# Nanobody variants against a Eubacteriales transcriptional regulator

The nanobody covered a patch of helices and neighbouring loops on the C-terminal part of a transcriptional regulatory protein from Eubacteriales. This surface mixed small and aliphatic side chains with polar groups able to form hydrogen bonds. All structures and binding effects here were computed rather than measured, and may not hold in an experiment.

Target sequence: MNPIINRKQDILYKDLAVDLTAHRVSRAGHELLLTPREFALLAVLVTHCDTALSRSQLLEAAWGYAFIGESRTVDVHINRLRRKLGLQNDIQTVYKVGYRLNSAN

Starting nanobody: QLQLVESGGGLVQPGGSLRLSCEASGFAVSEASSHWYRQAPGKQRELVAFILSKGSTGYADSVKGRFTISRDNAKNTVYLQMNSLRPEDTAIYYCVTLKTIGGSFNLYWGKGTPVTVSS

Residues are numbered sequentially along each chain, not by an antibody scheme. In the starting model, the nanobody's CDR2 lay along target residues H48, T51, L53, Q57 and E60, while CDR3 reached Q9, L20, H23, A40, A43 and A61. CDR1 and the framework added contacts around target T47 and H48, among others. Every swap was made in the nanobody, and each variant was compared with the baseline, the best design up to that point.

## L107W

L107W was predicted to impair binding. In CDR3, the leucine had rested against target Q9 and L20, with its backbone hydrogen-bonded to Q9. Tryptophan touched target L20 and T47 but lost Q9, and the pose shifted. The indole was probably too bulky for the original arrangement, and a new hydrogen bond from nanobody E31 to target Y65 did not compensate.

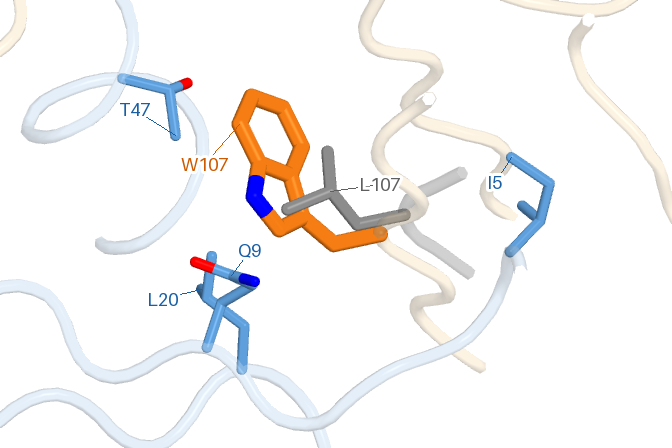
L107W, with the old side chain in gray, the new one in orange and target I5, Q9, L20 and T47 in blue. The close-ups each come from a single predicted structure, whose polar contacts are dashed; the text counts only contacts that most of the models share.

## F50S

The F50S variant ranked far lower. The CDR2 phenylalanine had lain across target H48, T51 and L53, whereas with serine the nanobody could not be placed reliably. A small polar side chain presumably could not replace that broad nonpolar contact.

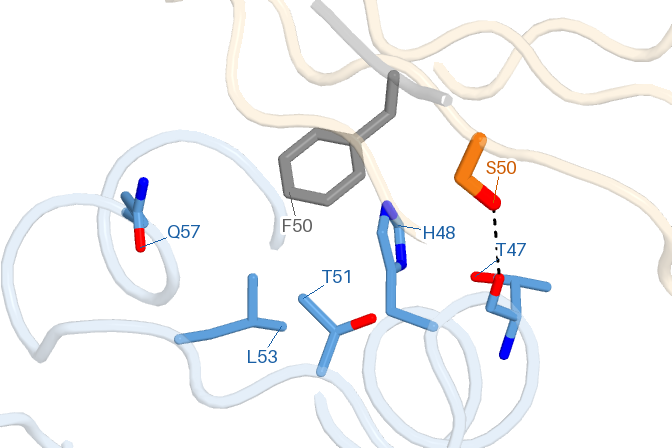
F50S beside target T47, H48, T51, L53 and Q57.

## S53K

With S53K, predicted binding was stronger, and this variant became the baseline. The CDR2 serine had hydrogen-bonded to target E60 through both backbone and side chain; lysine kept only the backbone bond. As the pose shifted, nanobody F50 and the T57 backbone engaged target Q57, and the backbone bond to target H23 passed from nanobody F105 to G103. The gain may have come from this repositioning, as no salt bridge to E60 appeared.

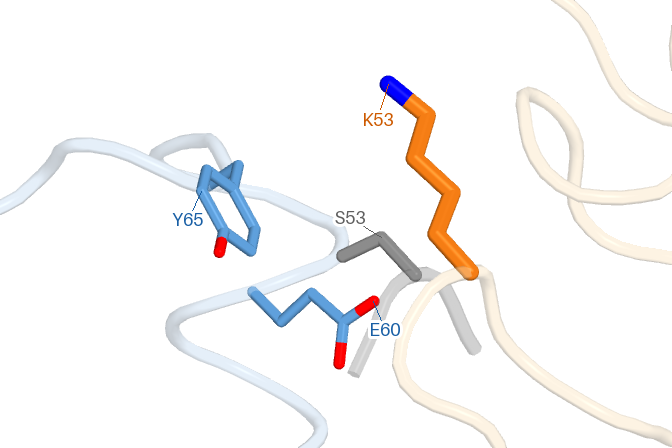
S53K with target E60 and Y65.

## F50Y

F50Y had a large negative predicted effect. Phenylalanine had contacted target H48, L53 and Q57, but tyrosine gave no dependable binding pose. The two differ only by a hydroxyl, which suggests that the site had little room or tolerance for a polar group at the tip of the ring.

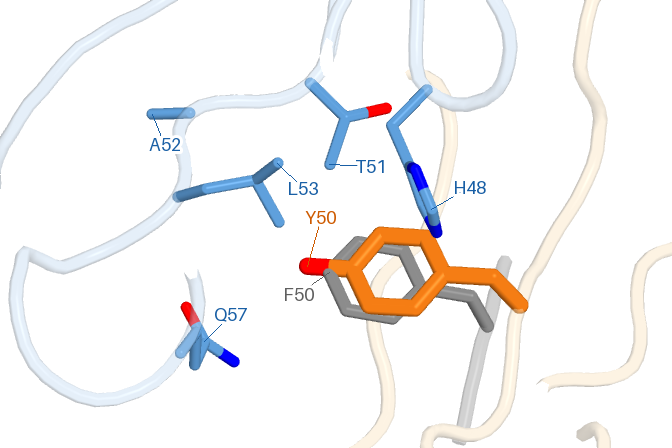
F50Y among target H48, T51, A52, L53 and Q57.

## Y108S

Y108S left predicted binding about the same and was not kept. The CDR3 tyrosine had only grazed target I5 and N6, and serine made no lasting contact. Elsewhere, nanobody L52 met target A61 and the L107 backbone bonded to target Q9, while nanobody S104 lost its hydrogen bond to the backbone of target T21. The ring apparently contributed little.

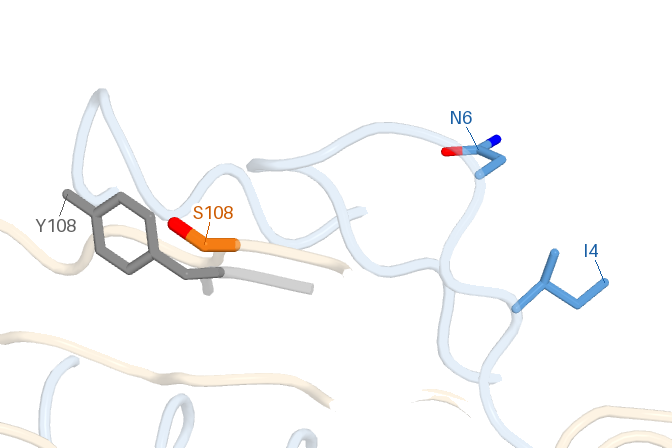
Y108S near target I4 and N6.

## G103E

The G103E variant ranked level with the baseline, so glycine stayed. Both residues hydrogen-bonded to target H23 through the CDR3 backbone. Such a bond needs no particular side chain, which may explain why the added bulk and charge were tolerated.

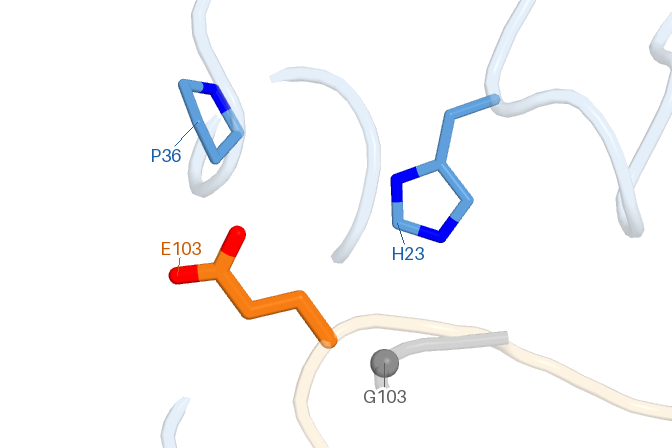
G103E with target H23 and P36.

## F105L

The modelled interaction got weaker with F105L. The CDR3 phenylalanine had covered a nonpolar patch formed by target L20, A40 and A43, whereas leucine merely brushed these residues, H23 and V44. Nanobody S104 also lost its bond to target T21, although F50 and L107 picked up target T51 and I11, respectively. On this baseline, the smaller side chain seemed to fit too loosely.

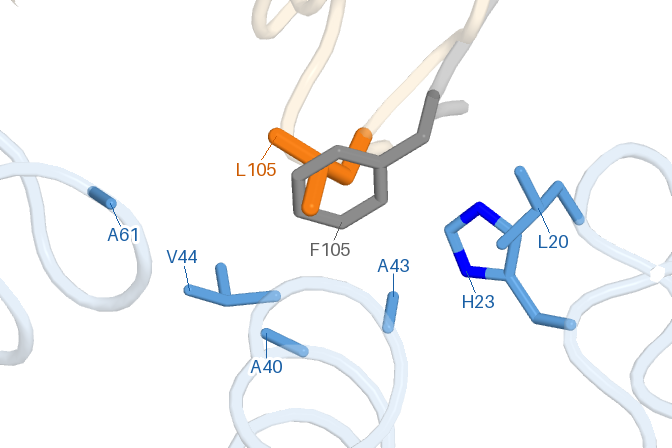
F105L facing target L20, H23, A40, A43, V44 and A61.

## K54S

K54S was predicted to improve binding and joined S53K in the baseline. The CDR2 lysine had leaned against target E60 and Y65, with a backbone hydrogen bond to E60. Serine kept that bond and added one from its side chain. A short hydroxyl group is well suited to a carboxylate already held near the backbone, and this likely outweighed the lost packing.

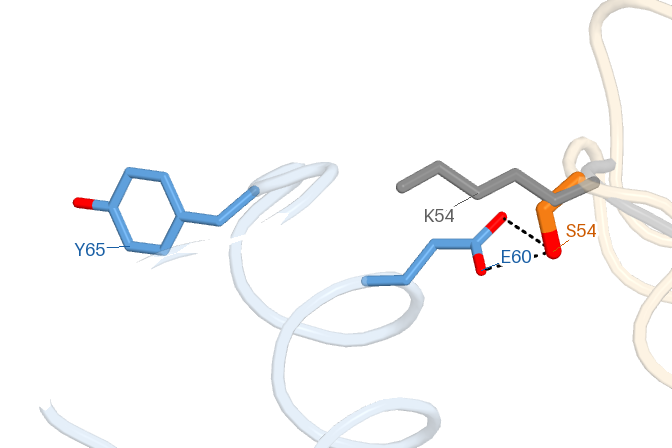
K54S next to target E60 and Y65.

## F105L

On the baseline carrying K54S, F105L made no clear difference to predicted binding and was not adopted. Leucine held a steady contact with target A43, where phenylalanine had also reached L20 and A40. This time nanobody S104 did not lose its bond to target T21. The cost of leucine thus seemed to depend on the rest of the design, though the contacts did not fully explain why.

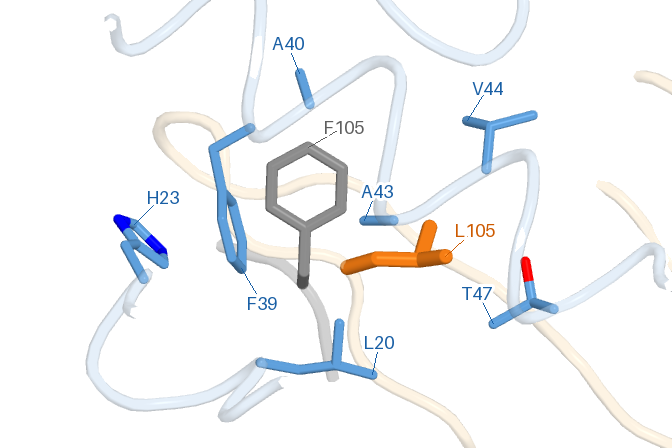
F105L amid target L20, H23, F39, A40, A43, V44 and T47.

## H35Y

Predicted binding was much weaker with H35Y. The CDR1 histidine had sat against target H48 and hydrogen-bonded to it, and tyrosine did both as well. The contacts therefore did not explain the drop, although crowding by the longer side chain is a possibility.

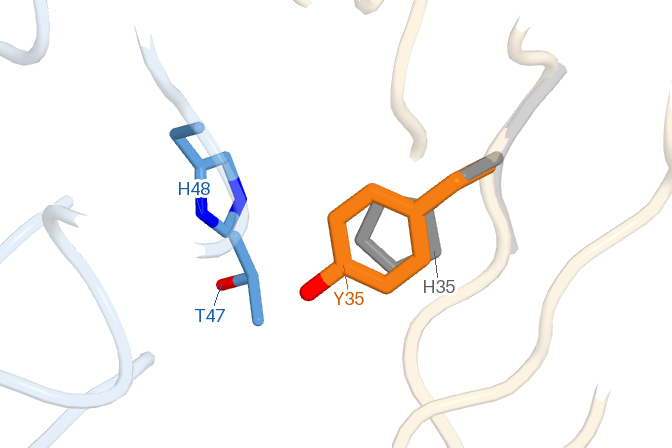
H35Y beside target T47 and H48.

## S33I

The S33I variant ranked higher, and the swap was carried forward. Serine at this CDR1 position had made no stable contact, whereas isoleucine reached A61 on a target helix. Nanobody L98 also settled against target T47. The branched nonpolar side chain probably filled unused space over the alanine's methyl group.

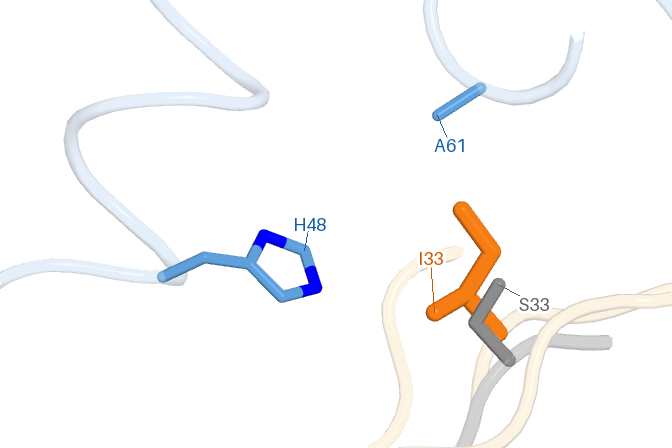
S33I with target H48 and A61.

## L107G

L107G was predicted to impair binding severely. Leucine had contacted target L20 and T47 and formed a backbone hydrogen bond to Q9; glycine maintained none of these. The loss of even the backbone bond suggests that the side chain helped hold this stretch of CDR3 in place, and that glycine left it too flexible.

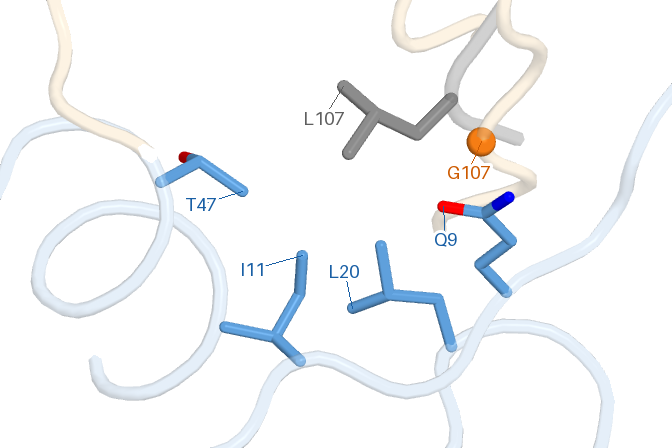
L107G near target Q9, I11, L20 and T47.

## H35Y

With S33I present, the predicted effect of H35Y was again negative, though less severe. Tyrosine still touched target H48, but also contacted T47 and moved its hydrogen bond there. Nanobody I33 and F105 gained contacts with target H48 and F39, respectively, while L98 left target T47 and S104 lost its bond to target T21. Together, the H35Y variants suggest that the smaller histidine fitted this site better.

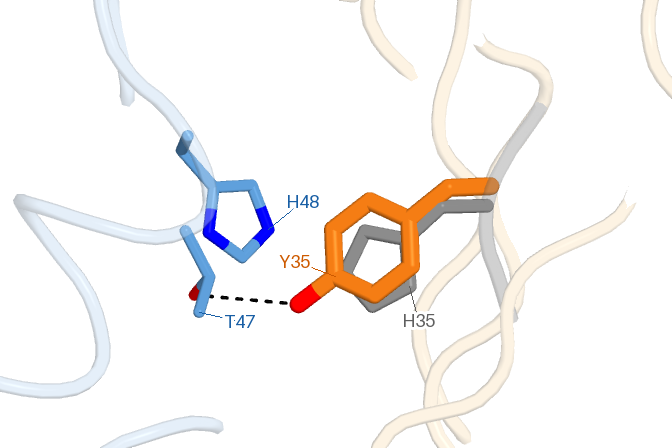
H35Y shown with target T47 and H48.

## T57S

The modelled interaction was essentially unchanged by T57S, and threonine was retained. Either residue bonded to target Q57 through the CDR2 backbone, so the threonine's methyl group appeared to matter little.

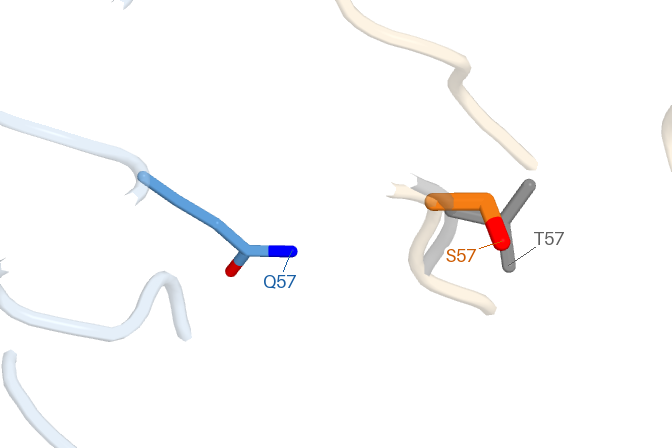
Nanobody swap T57S beside target Q57.

## K53E

K53E had a neutral predicted effect, and lysine stayed. Glutamate preserved the backbone bond to target E60 and added contact with Y65, while nanobody S104 lost its bond to target T21. That the charge could be reversed next to E60 without a clear penalty argues against charge attraction as the source of the earlier S53K gain.

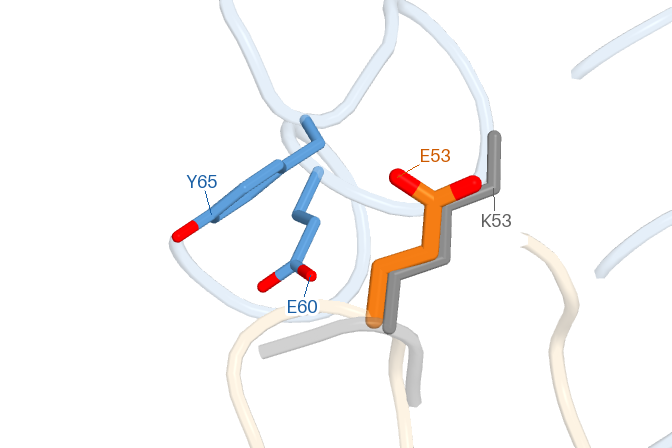
K53E alongside target E60 and Y65.

## F105W

F105W ranked about the same as the baseline and was not taken up. Tryptophan covered target L20, A40 and A43 as phenylalanine had, and extended to H23 and F39. Nanobody L107, however, lost contact with target L20, so the wider coverage may have been offset by the loss next door.

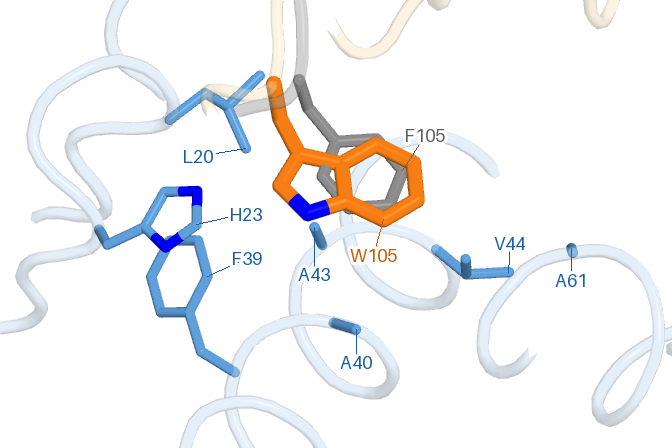
F105W among target L20, H23, F39, A40, A43, V44 and A61.

## The resulting design and the target's preferences

The best design was S33I/S53K/K54S. It ranked far higher than the starting nanobody, and its interface was predicted with confidence.

Final nanobody: QLQLVESGGGLVQPGGSLRLSCEASGFAVSEAISHWYRQAPGKQRELVAFILKSGSTGYADSVKGRFTISRDNAKNTVYLQMNSLRPEDTAIYYCVTLKTIGGSFNLYWGKGTPVTVSS

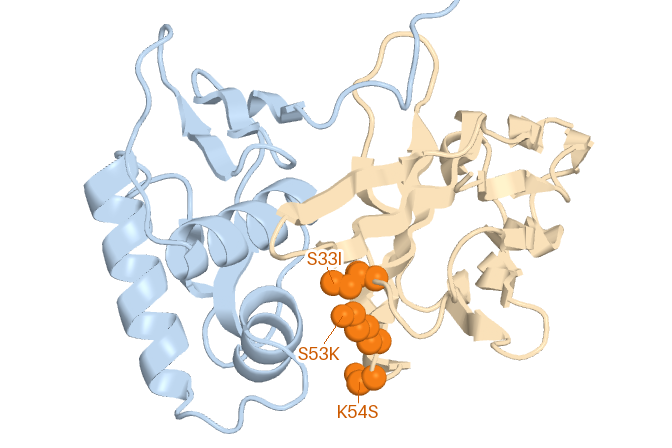
The whole final complex, with the target in pale blue, the nanobody in pale orange and the S33I/S53K/K54S side chains as orange spheres.

The predictions favored an interface carried by nanobody F50, H35 and L107. Position 50 called for a nonpolar ring over target H48, T51, L53 and Q57, and position 35 for histidine against target H48. At 107, a medium aliphatic side chain suited target L20 and T47 while the backbone bonded to Q9.

Around this core, the models preferred isoleucine at nanobody position 33 to reach target A61, and serine at 54 to hydrogen-bond to target E60. Phenylalanine or tryptophan at 105 suited the target's L20, A40 and A43 patch, while leucine matched phenylalanine on only one baseline. At nanobody position 53, lysine ranked above serine and glutamate did about as well as lysine. Positions 57 and 103, which bonded through the backbone, and the peripheral position 108 tolerated the swaps tried.

The predictions argued against serine or tyrosine at nanobody position 50, tyrosine at 35, and glycine or tryptophan at 107. At these core sites, even exchanging one aromatic ring for another could carry a large predicted cost.